Target: C-deglycosylation enzyme beta subunit from Hyphomicrobiales; the chain shown may be one domain of it: MMFDKVIDEGTLRALPSGFSVGVRLPWYRALPLSTISVNSLRIDGQDVAPERVRFMVNDKAYSLPELADLFEEMWFTTDTATLEVADWGLTAGSEHEITAEIEIRPPYIKGLRRVGRVTKTMRVH

Binder at the start, a nanobody: DVQLVESGGGLVQPGGSLRLSCAASESILKNEISAWYRQGPGEQRELVAVIVPGDMTFYADSVKGRFTISRDNAKNMVYLLMSNLRPEDTAVYYCNRGTGKPWGQGTQVTVSS

The two are predicted to dock like this:
């Protein structure tokens, strides 16, 4: 099912100042970023503080609170967005359990709040 | 301005089943969203079930596993099959294209205790 594929396989990467992981839109068509929330990101059972997370799509980086104001910026179903986490080092080659929860609120379906939550074990590239 | 008309409500015992119908005036359901909402006594209207293009379905937690939304594009019909009904499912049920307006007359489902 498309909703079981929130975390993009093989996308866990070590960065100089943290790590990143790829996520996919858990919906059948593109949505404005204002209708998206990253409810949580966990690594090895530990919550990542939201202020450490950047949402990157369309060659732009946003803080999580900024998403709510992005009525015109679209996330397409063919695009992997990147969650970049600051100040959380990972060792190259190590394995980690990543849990991501993405909420969508398609504006054309009144009252729909859909949560895609996935846990994947991935090796750092 | 396609009209959607609800029918199939009635009085049922707890644990019983009903199938609600939503008739469309035109052949539009294949590539459209269809949704069922309900409003119980003294409650706000809530989303119950949705079917989107590609026949993917979504359900409120309170009905998941008990209700099934489906459609028959040849008959321009959307259905809500309700199983294992509970008194809490008592409500007026409405169908629409997911916009939540305009509301039709709805169809009353009453689950007797």
């Amino acid at each position: 099912m498309m909703f079981d594929k929130v975390i993009d396989e093989g996308t866990l990467r070590a960065l100089p100042s943290g790590f990143s992981v790829g996520v996919r839109l858990p919906w059948y068509r593109a949505l404005p970023l204002s209708t998206i929330s990253v409810n949580s990101l966990r690594i090895d059972g530990q919550d990542v503080a939201p202020e450490r997370v950047r949402f990157m799509v369309n060659d732009k980086a946003y803080s999580l609170p900024e998403l709510a104001d992005l009525f015109e910026e679209m996330w397409f179903t063919t695009d992997t967005a990147t969650l970049e986490v600051a100040d959380w080092g990972l060792t190259a080659g190590s394995e980690h359990e990543i849990t991501a929860e993405i909420e969508i609120r398609p504006p054309y379906i009144k009252g729909l709040r859909r949560v895609g939550r996935v846990t994947k074990t991935m090796r750092v590239h | 301005d396609v009209q959607l008309v609800e029918s199939g409500g009635g009085l049922v015992q707890p644990g019983g089943s009903l199938r609600l119908s939503c008739a469309a005036s035109e052949s539009i359901l294949k590539n459209e969203i269809s949704a069922w909402y309900r409003q119980g006594p003294g409650e706000q209207r809530e989303l119950v079930a949705v079917i989107v293009p590609g026949d993917m379905t979504f359900y409120a937690d309170s009905v998941k596993g008990r209700f099934t939304i489906s459609r028959d594009n040849a008959k321009n019909m959307v259905y809500l099959l309700m199983s294992n009904l509970r008194p809490e499912d008592t409500a007026v049920y409405y169908c629409n294209r997911g916009t939540g307006k305009p509301w039709g007359q709805g169809t009353q489902v009453t689950v007797s205790s």

Residues are numbered sequentially along each chain as shown. The structures are computed models, and whether a substitution strengthens, weakens or preserves binding was likewise judged by computation, not measured.

## Trial 1: alanine in place of Gly98

Alanine in place of Gly98, in the binder's CDR3 loop, ranks worse than the starting design, which remains the baseline. There, the backbone of Gly98 hydrogen-bonds with the backbone of the target's Lys110. The alanine variant is not placed reliably by the model, so its own contacts cannot be read. Alanine adds only a methyl group, which suggests that there is little spare room at this position.

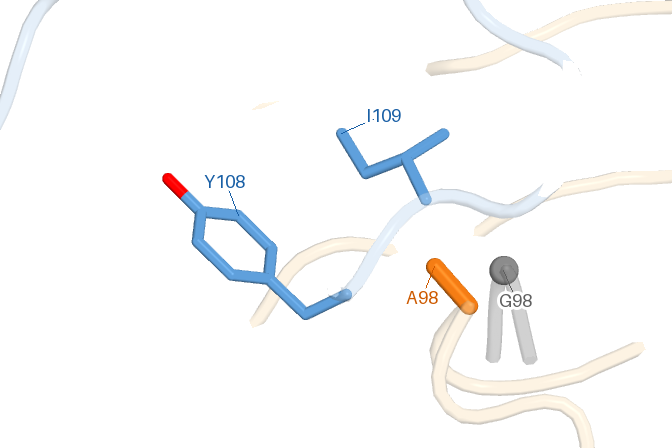
Alanine in place of Gly98, with the old side chain in gray, the new one in orange and the target's Tyr108 and Ile109 in blue. Only one of the repeated predictions is pictured each time, with dashes for its possible hydrogen bonds; the description keeps to bonds found in a majority of the models.

## Trial 2: lysine in place of Arg97

Lysine in place of Arg97, next door in CDR3, scores about level with the baseline, which is kept. Neither side chain makes a lasting contact with the target. The swap also preserves the positive charge, so a near-neutral prediction is unsurprising.

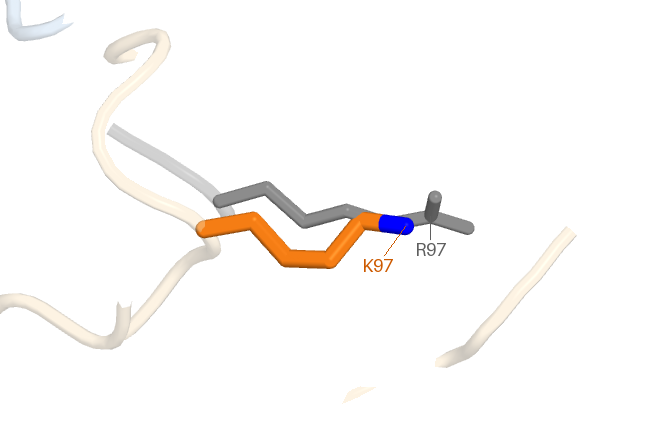
Lysine in place of Arg97, with no target residue close enough to be drawn.

## Trial 3: arginine in place of Phe58

Arginine in place of Phe58, in CDR2, scores far below the baseline, which stands. Phe58 lies against the target's Trp27 and Arg114, offering a nonpolar, aromatic face to both. With arginine, the modelled complex loses its confident placement. The likely trouble is charge: the new side chain brings a second positive group towards the target's Arg114, and like charges repel.

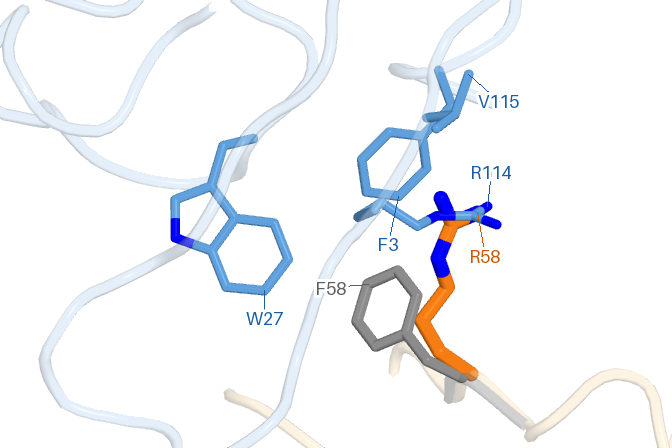
Arginine in place of Phe58, laid onto the earlier design's pose, with the target's Phe3, Trp27, Arg114 and Val115.

## Trial 4: glycine in place of Asp55 and arginine in place of Gly100

Glycine in place of Asp55 in CDR2, together with arginine in place of Gly100 in CDR3, ranks far lower than the baseline, which is retained. Asp55 has no stable contact with the target, and Gly100 only brushes the target's Lys110. The model gives no trustworthy position for the double variant. Arginine near Lys110 may add charge repulsion, but the trial cannot say which substitution does the harm.

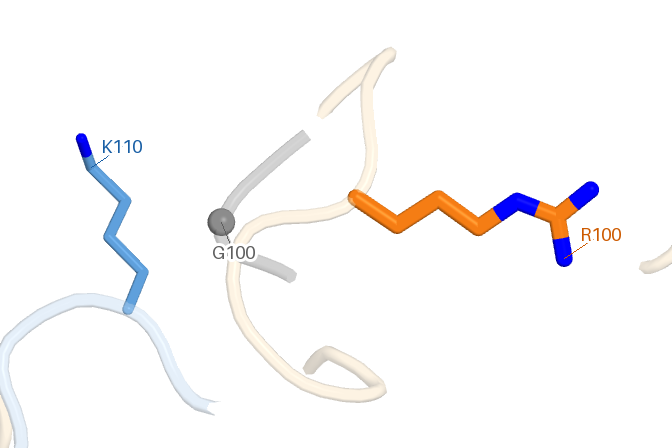
Arginine in place of Gly100, laid onto the earlier design's pose, with the target's Lys110.

## Trial 5: glycine in place of Arg97

Glycine in place of Arg97 performs about as well in silico as the baseline, which does not change. The position still has no steady contact with the target, even with its side chain removed altogether. Elsewhere, the binder's Leu47 gains packing on the target's Ile109, while Gly98 loses its backbone hydrogen bond with Lys110. These shifts may offset each other; at the least, losing that hydrogen bond does not always lower the ranking.

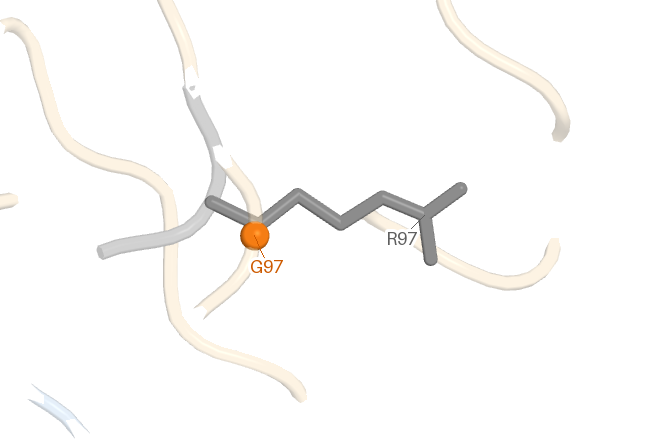
Glycine in place of Arg97, with no target residue close enough to be drawn.

## Trial 6: isoleucine in place of Val52 and tryptophan in place of Pro53

Isoleucine in place of Val52 and tryptophan in place of Pro53, neighbors in CDR2, together underperform the baseline by a wide margin in silico, so the baseline is unchanged. Val52 packs against the target's Trp27 and Tyr28, and Pro53 against Tyr28. No dependable pose emerges for the pair. Isoleucine is only slightly larger than valine, whereas tryptophan is much bulkier than proline, so tryptophan is the likelier culprit, though nothing here isolates it.

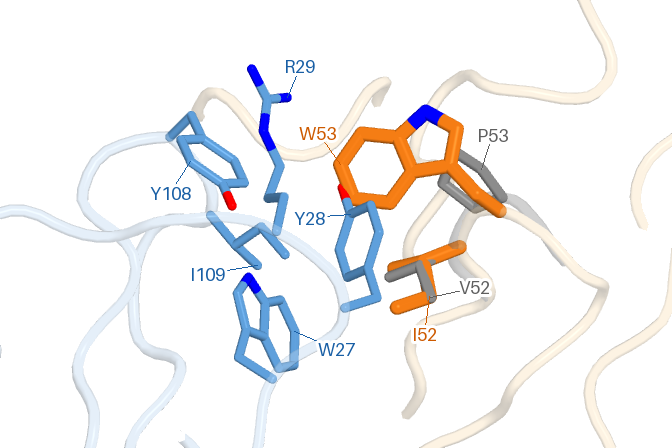
Isoleucine in place of Val52 and tryptophan in place of Pro53, laid onto the earlier design's pose, with the target's Trp27, Tyr28, Arg29, Tyr108 and Ile109.

## Trial 7: tryptophan in place of Gly98 and of Thr99

Tryptophan in place of both Gly98 and Thr99 in CDR3 is expected to hurt binding badly, and the baseline stays. Gly98 contributes its backbone hydrogen bond with the target's Lys110, while Thr99 lightly touches Tyr108 and Lys110. The modelled position of the double variant cannot be trusted. Two large aromatic side chains probably need more space than this part of the interface offers.

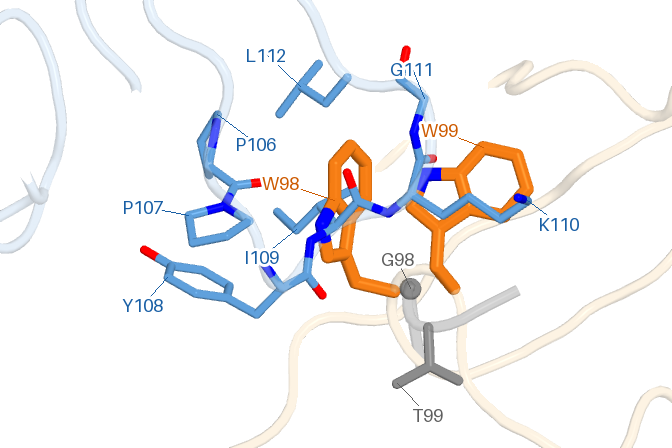
Tryptophan in place of Gly98 and of Thr99, laid onto the earlier design's pose, with target residues Pro106 to Leu112.

## Trial 8: leucine in place of Val52 and aspartate in place of Phe58

Leucine in place of Val52 and aspartate in place of Phe58, both in CDR2, together outperform the baseline in silico and become the new baseline. Leu52 keeps the packing on the target's Trp27 and Tyr28. Asp58 gives up Phe58's packing on Trp27 and Arg114 but forms a salt bridge with Arg114. That pairing of opposite charges plausibly helps, although the two substitutions are not tested apart.

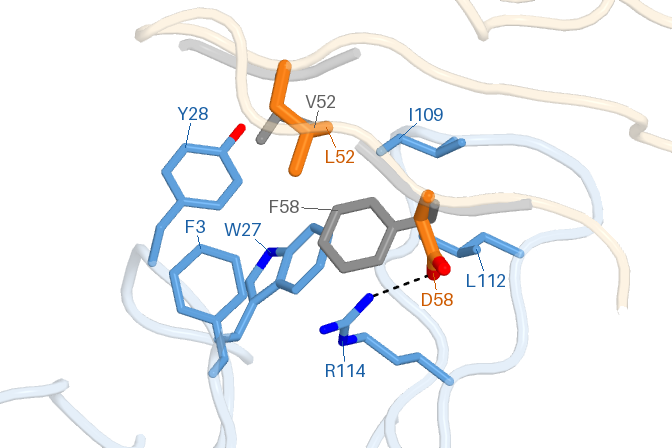
Leucine in place of Val52 and aspartate in place of Phe58, with the target's Phe3, Trp27, Tyr28, Ile109, Leu112 and Arg114.

## Trial 9: isoleucine in place of Leu52 and asparagine in place of Gly100

Isoleucine in place of Leu52, combined with asparagine in place of Gly100, scores below the baseline, which is kept. Ile52 holds on to the target's Trp27 and Tyr28 and adds Phe3. Asn100 has no lasting contact, where Gly100 had a faint one with Lys110. Ile33, Leu47 and Val50 each gain a contact, but Tyr37 no longer packs on Lys110, and Gly98 loses its backbone hydrogen bond there. The weaker hold on Lys110 may matter, but contacts this mixed do not settle the question.

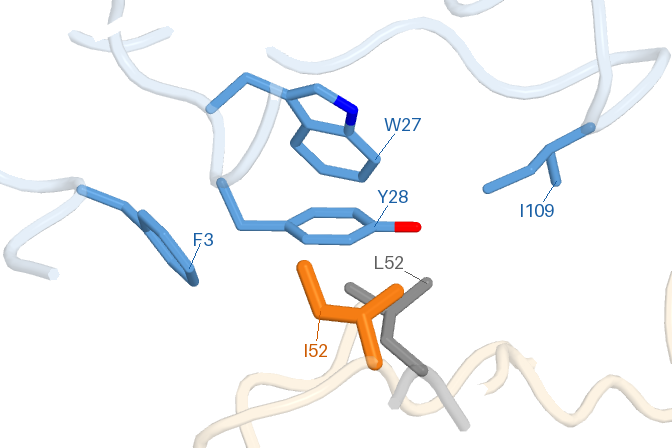
Isoleucine in place of Leu52, with the target's Phe3, Trp27, Tyr28 and Ile109.

## Trial 10: asparagine in place of Asp58

Asparagine in place of Asp58 ranks far worse than the baseline, which remains in place. Asp58 forms the salt bridge with the target's Arg114; the asparagine variant has no confidently modelled placement. Asparagine is nearly the same size as aspartate but carries no charge, so the loss of that charge is the natural explanation.

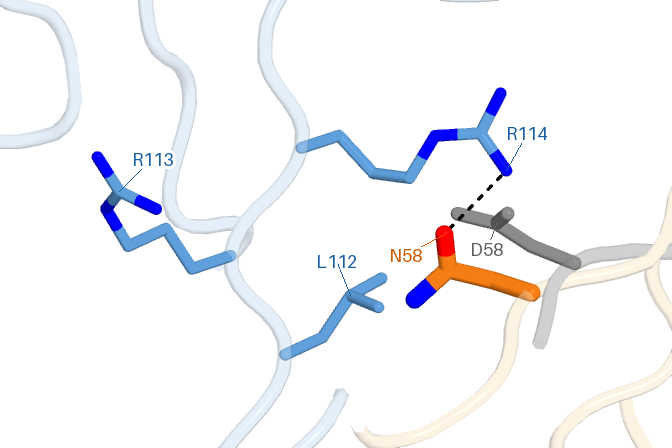
Asparagine in place of Asp58, with the target's Leu112, Arg113 and Arg114.

## Trial 11: glutamate in place of Met56 and glycine in place of Thr99

Glutamate in place of Met56 in CDR2, with glycine in place of Thr99 in CDR3, is predicted to bind worse than the baseline, which carries on. Met56 packs on the target's Met1, Phe3 and Tyr28. Glu56 keeps only Met1 from that set, though it gains a salt bridge with Arg114. Gly99 retains a faint touch on Lys110 but not on Tyr108, and Tyr37 stops packing on Lys110. A charged side chain may suit these mostly nonpolar neighbors poorly, but the effect of Gly99 cannot be separated.

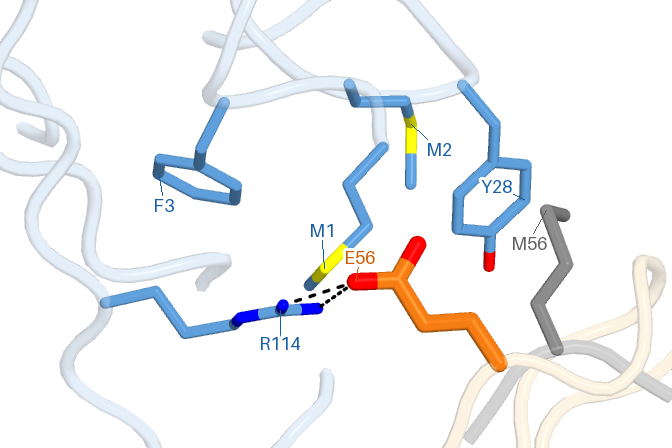
Glutamate in place of Met56, with the target's Met1, Met2, Phe3, Tyr28 and Arg114.

## Trial 12: isoleucine in place of Leu52 and glutamate in place of Lys101

Isoleucine in place of Leu52, this time with glutamate in place of Lys101 in CDR3, ranks higher than the baseline and replaces it. Ile52 packs on the target's Trp27 and Tyr28, just as Leu52 did. Position 101 has no steady contact before or after. Met56, itself unchanged, now also packs on Trp27 and Arg114. As isoleucine at 52 is acceptable here, Asn100 looks the likelier weak point in Trial 9. What Glu101 contributes, the contacts do not show.

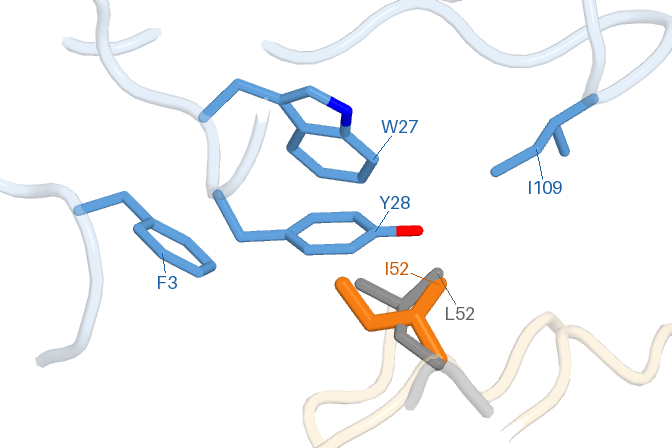
Isoleucine in place of Leu52, with the target's Phe3, Trp27, Tyr28 and Ile109.

## Trial 13: threonine in place of Gly98

Threonine in place of Gly98 underperforms the baseline in silico, and the baseline holds. The backbone hydrogen bond between Gly98 and the target's Lys110 disappears, and Thr98 merely grazes Tyr108. Nearby, Leu47 gains packing on Ile109, while Thr99 packs there too and forms a backbone hydrogen bond with Tyr108. Tyr37, however, loses both its packing on Lys110 and its side chain's hydrogen bond to that residue's backbone. The added bulk at 98 may be what disturbs this arrangement.

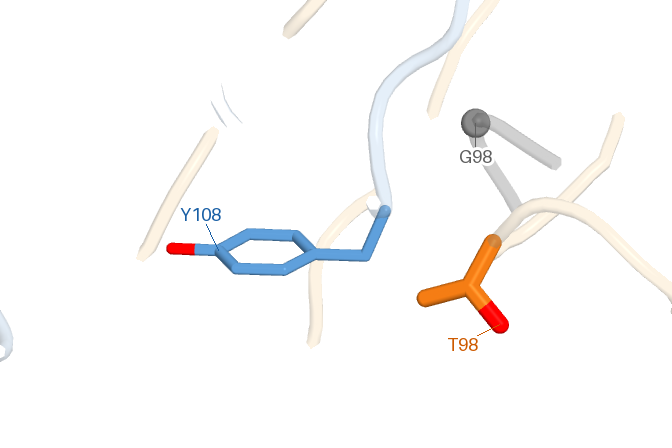
Threonine in place of Gly98, with the target's Tyr108.

## Trial 14: methionine in place of Gly98 and isoleucine in place of Thr99

Methionine in place of Gly98 and isoleucine in place of Thr99 together rank far below the baseline, which is not replaced. Met98 packs on the target's Tyr108. Ile99 packs on Tyr108 and Lys110, and its backbone hydrogen-bonds with Tyr108. Gly98's backbone bond with Lys110 is gone. On paper the new side chains touch more of the target, so contacts alone do not explain the large drop; crowding from the extra bulk is one possibility.

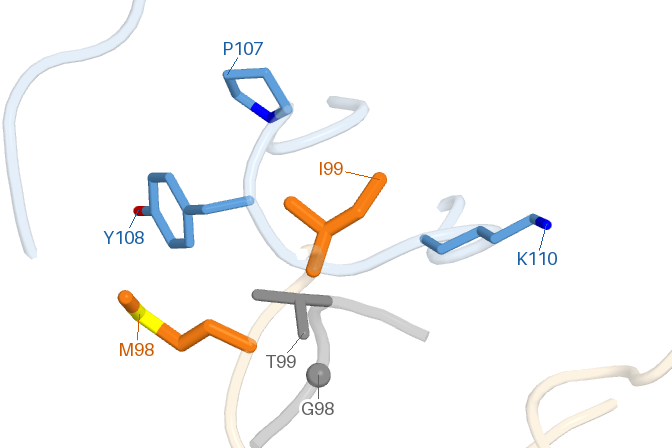
Methionine in place of Gly98 and isoleucine in place of Thr99, with the target's Pro107, Tyr108 and Lys110.

## Trial 15: glutamate in place of Met56 and isoleucine in place of Gly98

Glutamate in place of Met56, paired with isoleucine in place of Gly98, is expected to hurt severely, leaving the baseline as it was. Met56 now packs on the target's Phe3, Trp27 and Arg114, and Gly98 makes its backbone hydrogen bond with Lys110. The double variant yields no reliable pose. It puts a charge where a nonpolar side chain sat and bulk where there was none; either could be responsible.

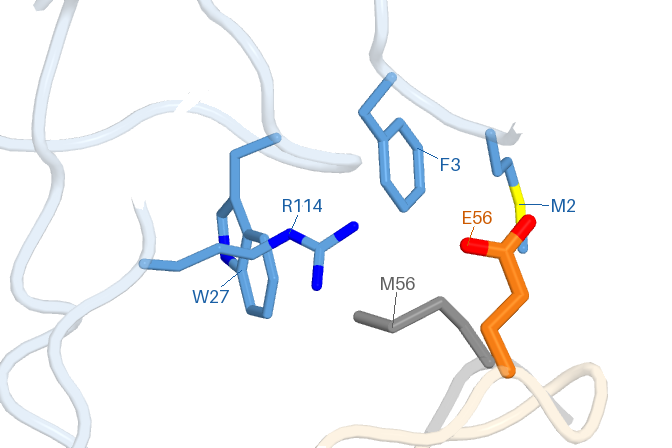
Glutamate in place of Met56, laid onto the earlier design's pose, with the target's Met2, Phe3, Trp27 and Arg114.

## Trial 16: isoleucine in place of Met56 and lysine in place of Arg97

Isoleucine in place of Met56, along with lysine in place of Arg97, scores nearly the same as the baseline, which is kept. Ile56 still packs on the target's Phe3 but not on Trp27 or Arg114. Lys97 gives up only a faint touch on Tyr108, and the framework's Trp103 gains packing on Lys110. Isoleucine keeps position 56 nonpolar, which may be why the change is tolerated.

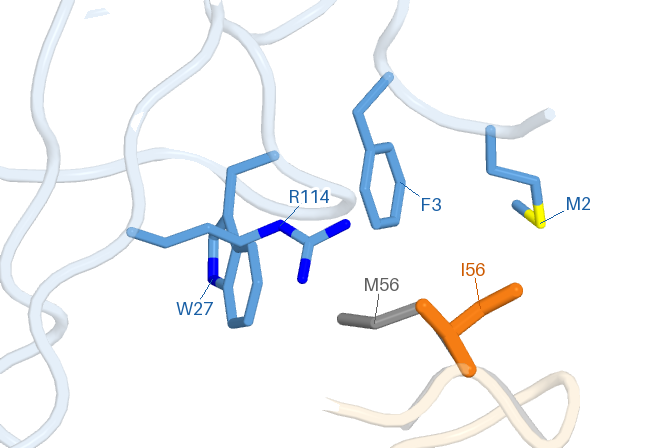
Isoleucine in place of Met56, with the target's Met2, Phe3, Trp27 and Arg114.

## Trial 17: methionine in place of Asp58

Methionine in place of Asp58 ranks better than the baseline and takes its place. Asp58 packs on the target's Leu112 and forms the salt bridge with Arg114. Met58 gives up the salt bridge but packs on Trp27, Leu112 and Arg114. Trp103 gains packing on Lys110, while Met56 no longer reaches Trp27 or Arg114. A long, nonpolar side chain can apparently make up for the lost charge pair through broader packing.

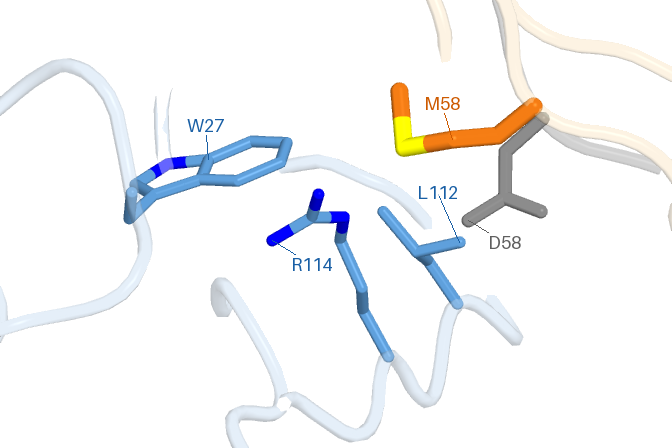
Methionine in place of Asp58, with the target's Trp27, Leu112 and Arg114.

## The best design

The design from Trial 17 is the best overall and ranks far above the start in silico, with moderate confidence in its modelled interface. It differs from the start by isoleucine at 52, methionine at 58 and glutamate at 101.

Best design: DVQLVESGGGLVQPGGSLRLSCAASESILKNEISAWYRQGPGEQRELVAVIIPGDMTMYADSVKGRFTISRDNAKNMVYLLMSNLRPEDTAVYYCNRGTGEPWGQGTQVTVSS

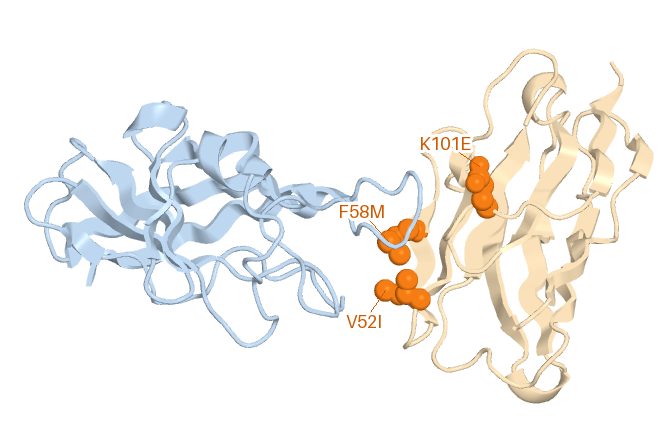
The whole complex, with the target in pale blue, the binder in pale orange and the side chains that differ from the start as orange spheres.

## What this target wants from a binder

The predictions favor a largely nonpolar CDR2 set against the target's Phe3, Trp27, Tyr28, Leu112 and Arg114. At position 52, valine, leucine and isoleucine all pack on Trp27 and Tyr28, and isoleucine is in the best design. Proline at 53 packs on Tyr28; tryptophan there is a doubtful choice, having failed only alongside another change.

Position 58 is the most sensitive to chemistry. It needs either a negative charge to pair with Arg114 or, better in the one direct comparison, methionine's long nonpolar side chain. Arginine and asparagine both fare far worse. Phenylalanine and methionine were never compared directly.

Position 56 favors a nonpolar residue: methionine serves well and isoleucine about equally, while glutamate appears only in losing pairs.

In CDR3, the predictions favor glycine at 98, next to Lys110. Alanine and threonine rank worse on their own, and larger residues do far worse in pairs. Changes at 99 and 100 also appear only in losing pairs, so caution is sensible there, though the blame is unproven. Position 97 is permissive, and the value of glutamate at 101 remains unresolved.

Ile33, Tyr37, Leu47, Val50 and Trp103 also contact the target in the best model. They were never substituted, so keeping them is the prudent course rather than a tested rule.